# Designing a minibinder for a deazaflavin-dependent oxidoreductase

This site asks a binder to handle three kinds of chemistry together: greasy methionine and valine side chains, exposed strand backbone, and a scattering of lysines and arginines. It belongs to a gammaproteobacterial deazaflavin-dependent oxidoreductase of the nitroreductase family. The binder has 84 residues, with two helices joined by a loop.

Target sequence: MADWQWVTRIHKAVFKATDGRLGGSLMGIPMVMMHTIGAKSGETRSIPVACYPHPEGLLVLASNNGGPKMPAWYYNMRAHPEFDIQFKREKRRVRAEQISEQERLQYWDAMSEINPRIVHYWHNAQAEHNRQIPVILLRTLEVLS

Starting binder: MKTEAEKLEEQIKFIEAMMEYLEREFYEEFDKYKKSVGLPDLDEDDYDRYPDPDFREYRELYNHAMFALYVIQDDLEEKLEKLQ

Computed backbone of the complex, before any changes:
């Protein structure tokens, strides 16, 4: 792709650009790596997403940053709801299930405190695209390691 | 001589810089890729829609690398918090 001299020049530019505080916007927002199964291919498709605590597992939002379409992994979960995840250093087998609007409202304030951007995603999806963002529980079935 | 907290802060800043660099590099190449394949609305995580398996593999490597860096950063931040 790029030759390694380009990588060296970009590496130097990154060091210089980060002399100040840069890119700390995701600090404190927990992430989960999801190893979903492709709806058509059946192949494992790995994607990290923001996640939120739930007594039975983790919550994730199919927000696609408030855009007009569901993220591809939402459809993968519907087709293959059992898959593996990694949260921190812990690997789990989970079952994905969309929670009710009532349960979403129960957790929404706590989730919004962790990541205030989800409020903007919710409003933009509804106002701009007439879309309500699904909230998905990754219910822990088994801790694998 | 730097304190343990100062060493951790430098390591955290370095991890942040690496993540920023990788993110910029990926999305610059992805924007070019979308134009080259005529799919301006391609979702970077819709792996089944990639016409080119090499770029799909690049996205997968990117996702794994970013998560690994996130885990390291999270560990360093926890260590720093305990010193304060």
């Amino acid at each position: 792709m790029a030759d390694w001299q380009w990588v060296t020049r970009i590496h130097k530019a990154v060091f210089k650009a980060t002399d100040g505080r840069l890119g700390g916007s995701l600090m404190g927002i927990p992430m989960v790596m999801m190893h979903t199964i492709g709806a058509k291919s059946g192949e494992t498709r790995s994607i990290p997403v923001a996640c939120y605590p739930h007594p039975e597992g983790l919550l994730v939002l199919a927000s696609n940053n408030g855009g007009p379409k569901m993220p591809a992994w939402y459809y993968n979960m519907r087709a293959h709801p059992e898959f593996d995840i990694q949260f921190k250093r812990e690997k789990r087998r989970v079952r994905a299930e969309q929670i009710s609007e009532q349960e979403r409202l129960q957790y929404w304030d706590a989730m919004s405190e962790i990541n205030p951007r989800i409020v903007h995603y919710w409003h933009n999806a509804q106002a701009e695209h007439n879309r309500q963002i699904p909230v998905i529980l990754l219910r822990t079935l088994e801790v694998l390691s | 001589m730097k304190t343990e907290a100062e060493k951790l802060e430098e390591q955290i800043k370095f991890i942040e810089a690496m993540m920023e660099y990788l993110e910029r590099e990926f999305y610059e190449e992805f924007d070019k890729y979308k134009k080259s394949v005529g799919l301006p609305d391609l979702d970077e995580d819709d792996y089944d829609r990639y016409p080119d398996p090499d770029f799909r593999e690049y996205r997968e490597l990117y996702n794994h690398a970013m998560f690994a860096l996130y885990v390291i950063q999270d560990d360093l931040e926890e260590k720093l918090e305990k010193l304060q």

All structures are computed, and each mutation's effect is inferred from a predicted interface rather than measured. Each design is compared with its parent, the best binder so far. Target residues are labelled as such; all others are the binder's.

## 1. Phe14→Tyr + Glu16→Asp

Neither helix 1 residue starts in steady contact with the target. Expected affinity is essentially unchanged, so the parent stays. Asp16 hydrogen-bonds to the backbone of target Gly24, with no evident net benefit, while Tyr14 finds no partner.

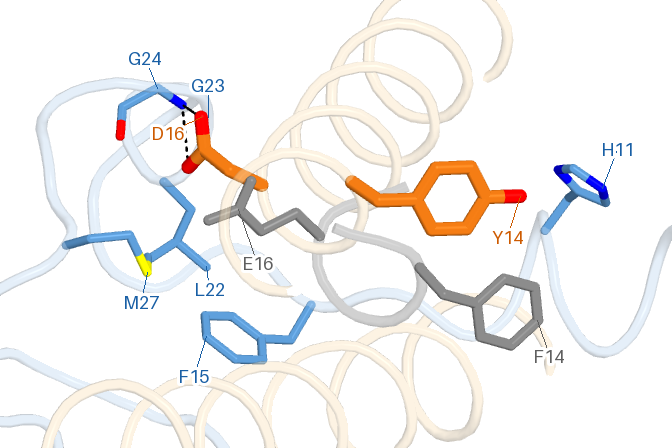
Glu16→Asp and Phe14→Tyr near target His11, Gly24 and Met27, with old side chains gray, new ones orange and target residues blue. Throughout, dashed lines are the polar contacts of just the one model drawn; a bond that most other predictions lack is treated as absent in the text.

## 2. Ser36→Lys + Glu60→Gln

Ser36 has no stable contact, while Glu60 forms a salt bridge with target Arg45. The pair is expected to enhance affinity, and this design becomes the parent. Gln60 rests against target Ser46 and hydrogen-bonds to its backbone, although Asp41 and Asp48 lose polar contacts as the binder shifts. Lys36 remains unengaged, making the glutamine the likelier contributor.

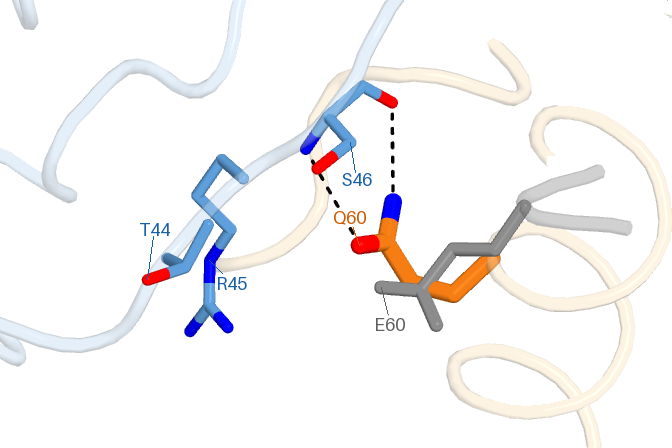
Glu60→Gln beside target Thr44, Arg45 and Ser46.

## 3. Asp43→Asn + His64→Asp

Asp43 in the loop grazes target Asn64, and the binder's His64 leans on target Ser46. A large reduction in affinity is expected. Asn43 gains a hydrogen bond to target Asn64, but Asp64 hardly reaches target Met33, and Asn63 loses its backbone bond to target Ser46. A short carboxylate probably suits this partly nonpolar spot poorly.

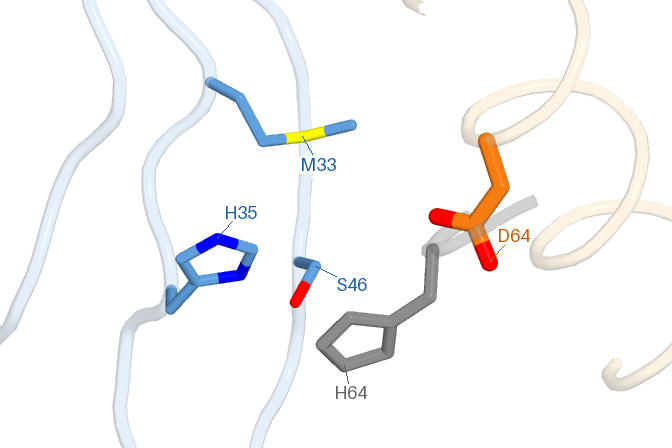
His64→Asp with target Met33, His35 and Ser46.

## 4. Asp48→Ser + Asp74→Glu

Asp48 lightly contacts target Lys40, Ser41 and Arg45, while Asp74 on helix 2 pairs with target Lys88. These mutations are expected to reduce affinity sharply. Neither replacement holds a steady contact. Glutamate preserves the charge at position 74, so the missing salt bridge suggests that side-chain length matters too.

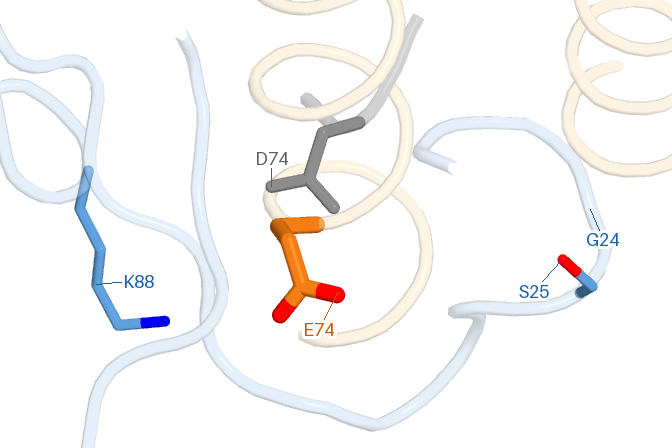
Asp74→Glu near target Gly24, Ser25 and Lys88.

## 5. Gln60→Tyr + Glu77→Gln

Gln60 bonds to the backbone of target Ser46, and Glu77 just brushes target Arg21. Predicted affinity falls. Tyr60 only skims target Thr44 and Ser46, and Gln77 has no lasting partner. The bulky ring apparently cannot reproduce the amide's hydrogen bond.

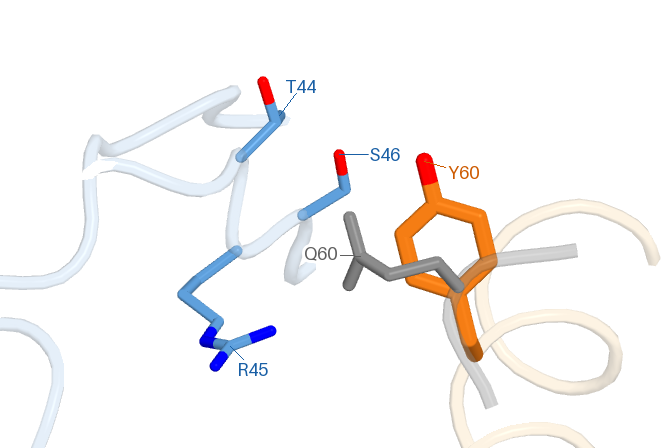
Gln60→Tyr alongside target Thr44, Arg45 and Ser46.

## 6. Glu16→Ile + Tyr47→Leu

Glu16 is unengaged, whereas Tyr47 in the loop lies against target Arg45 and bonds to the backbone of target Ser46. Enhanced affinity is expected, and both mutations carry forward. Ile16 meets target Met27, while Leu47 keeps the arginine packing without the backbone bond. In the adjusted pose, Asp48 bonds to target Ser41 and His64 moves onto target Met33. Either added hydrophobic contact or better loop seating could explain the gain.

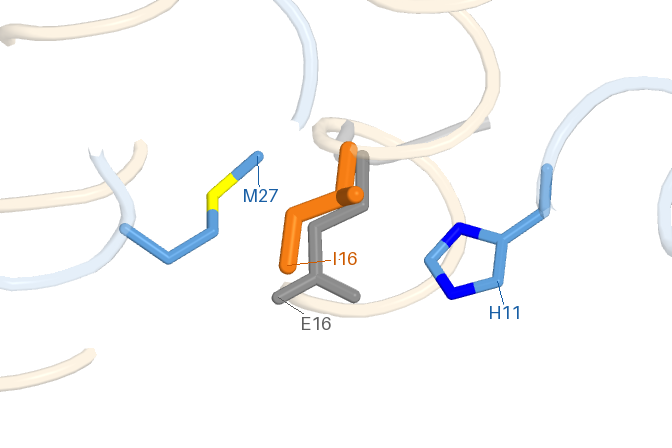
Glu16→Ile near target His11 and Met27, with the old binder superimposed on the new pose.

## 7. Gln60→His + Tyr70→Phe

Both helix 2 residues hydrogen-bond to backbone, Gln60 at target Ser46 and Tyr70 at target Met31. Replacing them is expected to reduce affinity greatly. His60 disengages, and Phe70 still touches target Met31 but lacks the hydroxyl needed for the bond. Losing these backbone bonds is the likely cause, though their shares cannot be separated.

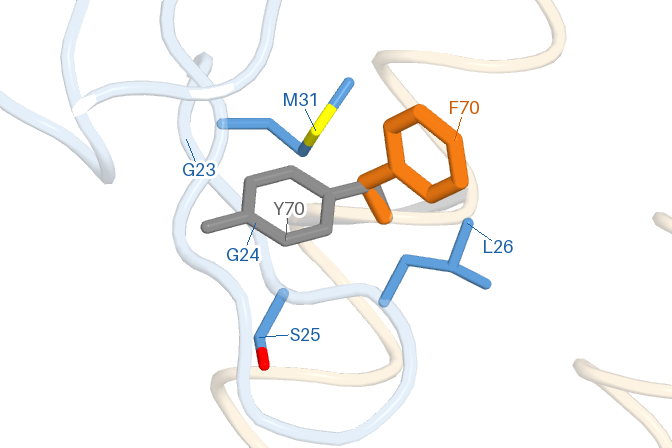
Tyr70→Phe near target Ser25 and Met31, with the old binder overlaid on the new pose.

## 8. Arg56→Lys + Phe67→Tyr

Arg56 lies against target Arg45 despite their like charges, and Phe67 nestles among target Met31, Val32, Met33 and Gln86. Expected affinity drops steeply. Lys56 keeps the repulsion but loses the packing. Tyr67 retains its neighbors and adds backbone bonds to target Met31, Gln86 and Lys88. The contacts alone do not explain so large a loss; stripping water from the hydroxyl may cost more than those bonds repay.

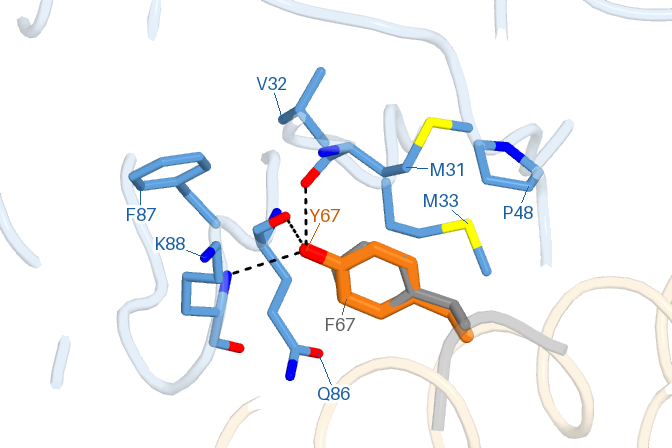
Phe67→Tyr among target Met31, Val32, Met33, Gln86 and Lys88.

## 9. Leu47→Tyr + His64→Arg

Leu47 contacts target Arg45, and His64 sits on target Met33. This combination is expected to reduce affinity. Both new residues hydrogen-bond to target Ser46, but the methionine contact disappears, as do Asp46's packing against target Ala72 and Asp48's side-chain bond with target Ser41. The larger residues may be unseating their neighbors.

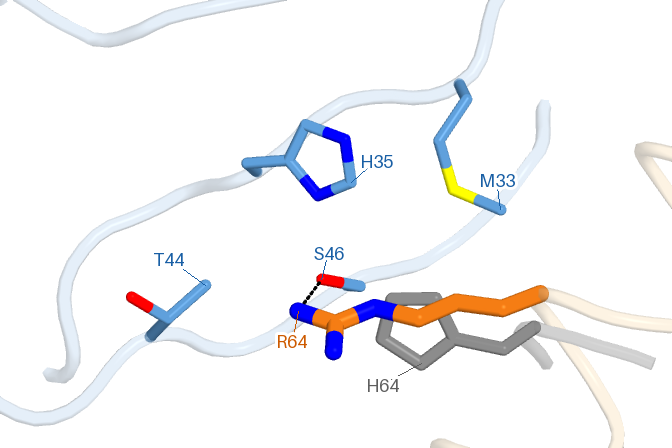
His64→Arg with target Met33, His35, Thr44 and Ser46.

## 10. Tyr27→Phe + Asp48→Ser + His64→Gly

Tyr27 grazes target Arg21, Asp48 bonds to target Ser41 and pairs with target Arg45, and His64 covers target Met33. The prediction is for much weaker affinity. The binder can no longer be placed reliably, so new contacts are unknown. Removing both the loop's carboxylate and the histidine ring plausibly costs too much, and glycine may also loosen helix 2.

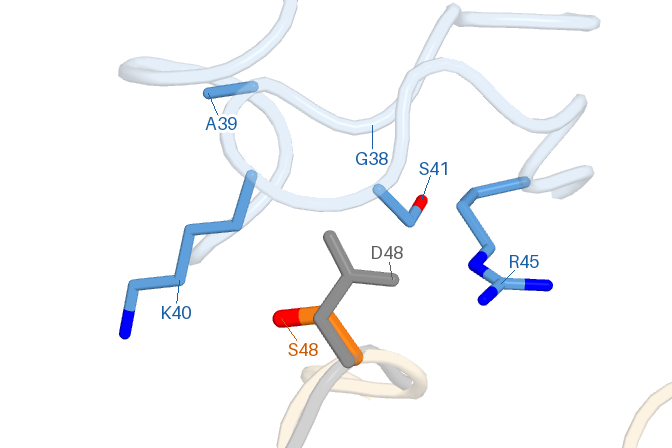
Asp48→Ser near target Lys40, Ser41 and Arg45, with the variant placed on the parent's pose.

## 11. Asp48→Trp + Asn63→Arg

Asp48 ties the loop to target Ser41 and Arg45, while Asn63 touches target Pro48 and bonds to the backbone of target Ser46. Affinity is expected to fall heavily. No trustworthy pose emerges, but bulky replacements seem unlikely to fit where these short polar residues sit.

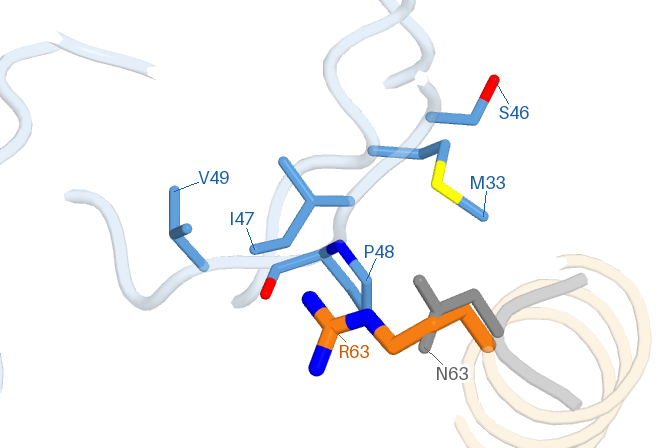
Asn63→Arg near target Ser46, Ile47 and Pro48, with the variant superimposed on the parent's pose.

## 12. Ala17→Arg + Glu20→Pro

On helix 1, Ala17 has no regular partner and Glu20 skims target Val14 and Gly24. Reduced affinity is expected. Neither new residue engages, and Tyr70 loses its backbone bond to target Met31. Proline may distort helix 1 and thereby change how helix 2 sits.

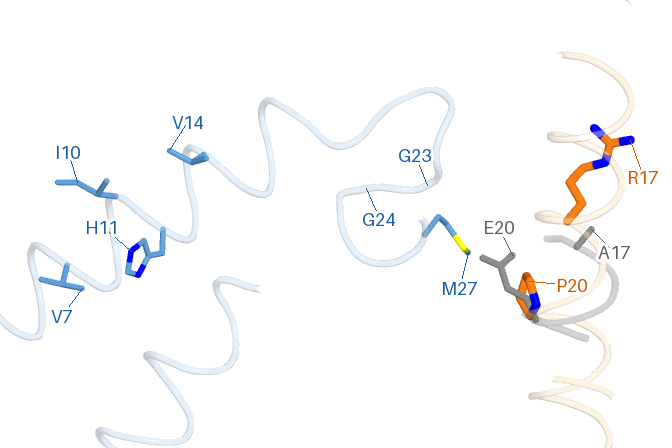
Glu20→Pro and Ala17→Arg facing target Ile10, Val14, Gly24 and Met27.

## 13. Tyr21→Leu + Glu23→Tyr

Tyr21 rests on target Ile10, and Glu23 has glancing contacts with target Thr18, Arg21 and Gly23. Together the mutations are expected to reduce affinity substantially. Leu21 loses contact, while Tyr23 settles against target Val14, Ala17 and Thr18. The pose shifts and Asp45 gains a salt bridge with target Arg21. These gains leave the outcome poorly explained, although Tyr21's packing may be valuable.

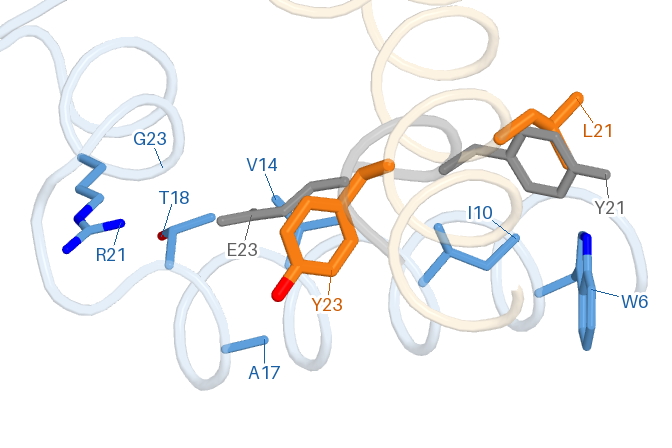
Glu23→Tyr and Tyr21→Leu with target Ile10, Val14, Ala17 and Thr18.

## 14. Glu23→Leu + Leu47→Gln + Gln60→Leu

Glu23 sits at the interface's fringe, Leu47 against target Arg45, and Gln60 at target Ser46. A major loss of affinity is predicted. Leu23 reaches target Val14, and the other replacements keep their packing partners. Leucine's side chain cannot hydrogen-bond, however, which makes position 60 a likely contributor.

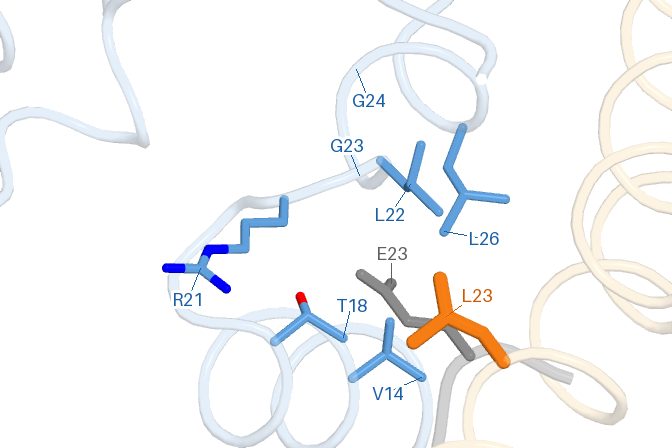
Glu23→Leu near target Val14, Thr18 and Arg21.

## 15. Met18→Ile + Arg49→Ala + Asp75→Glu

Met18 and Arg49 lack steady contacts, and Asp75 forms a salt bridge with target Arg89. This design is expected to enhance affinity and becomes the parent. Glu75 keeps the bridge and also packs along the arginine, while Gln60 gains contact with target Arg45. Ile18 and Ala49 stay unengaged. Glutamate's reach may help, as may removing a positive charge near a basic surface.

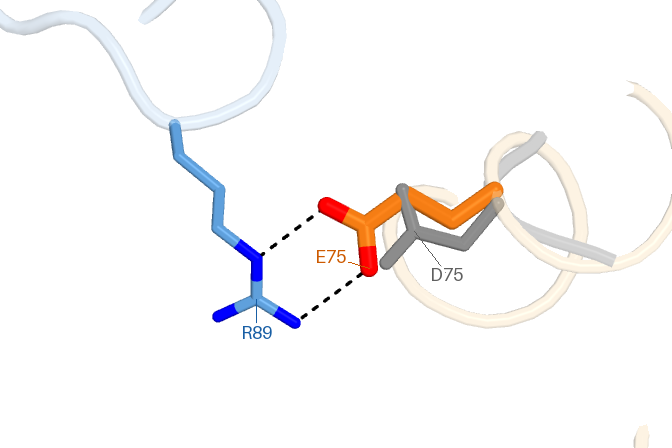
Asp75→Glu beside target Arg89.

## 16. Lys13→Ala + Met66→Gln

Neither Lys13 on helix 1 nor Met66 on helix 2 consistently touches the target. Affinity is expected to stay about the same, and the parent is kept. The replacements make no steady contacts either, which probably explains the tolerance.

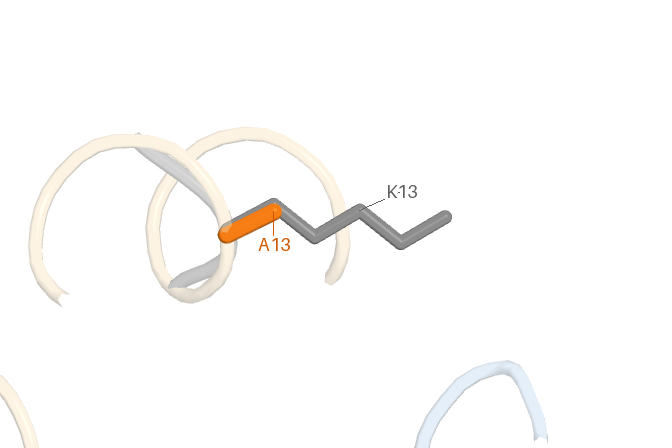
Lys13→Ala, with the old binder overlaid on the new pose and no target residue close enough to draw.

## What this target wants from a binder

Design 15 is the best overall, with predicted affinity far above the start. It carries Glu16→Ile + Met18→Ile + Ser36→Lys + Tyr47→Leu + Arg49→Ala + Glu60→Gln + Asp75→Glu.

Final binder: MKTEAEKLEEQIKFIIAIMEYLEREFYEEFDKYKKKVGLPDLDEDDLDAYPDPDFREYRQLYNHAMFALYVIQDELEEKLEKLQ

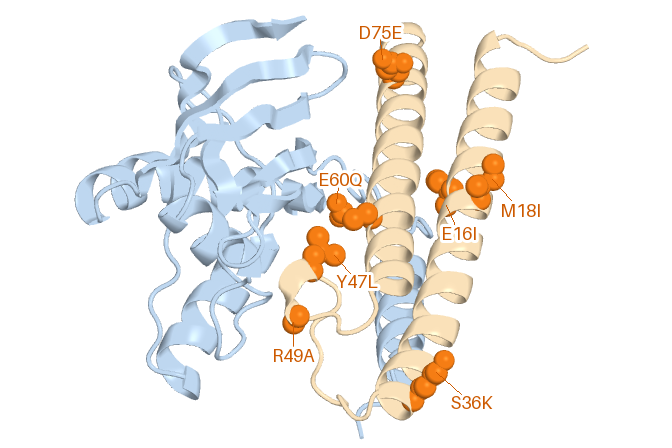
The final complex, with the target pale blue, the binder pale orange and side chains that differ from the start as orange spheres.

Every design combines mutations, so preferences at single positions remain inferences. The predictions favor an interface carried by helix 2 and the loop. On the helix, the amides of Gln60 and Asn63 bond to the backbone of target Ser46, and Tyr70's hydroxyl to that of target Met31. Between them, the rings of His64 and Phe67 cover the patch around target Met33.

Acids are favored at either end: Asp48 for target Ser41 and Arg45, a short Asp74 for target Lys88, and a longer Glu75 for target Arg89. Leucine appears to suit position 47, against target Arg45.

The predictions argue against giving up the backbone bonds at positions 60, 63 and 70, removing the acid at 48, putting a charged residue or glycine at 64, or placing proline within helix 1. A hydroxyl at 67 is also suspect, since extra hydrogen bonds there come with much lower expected affinity.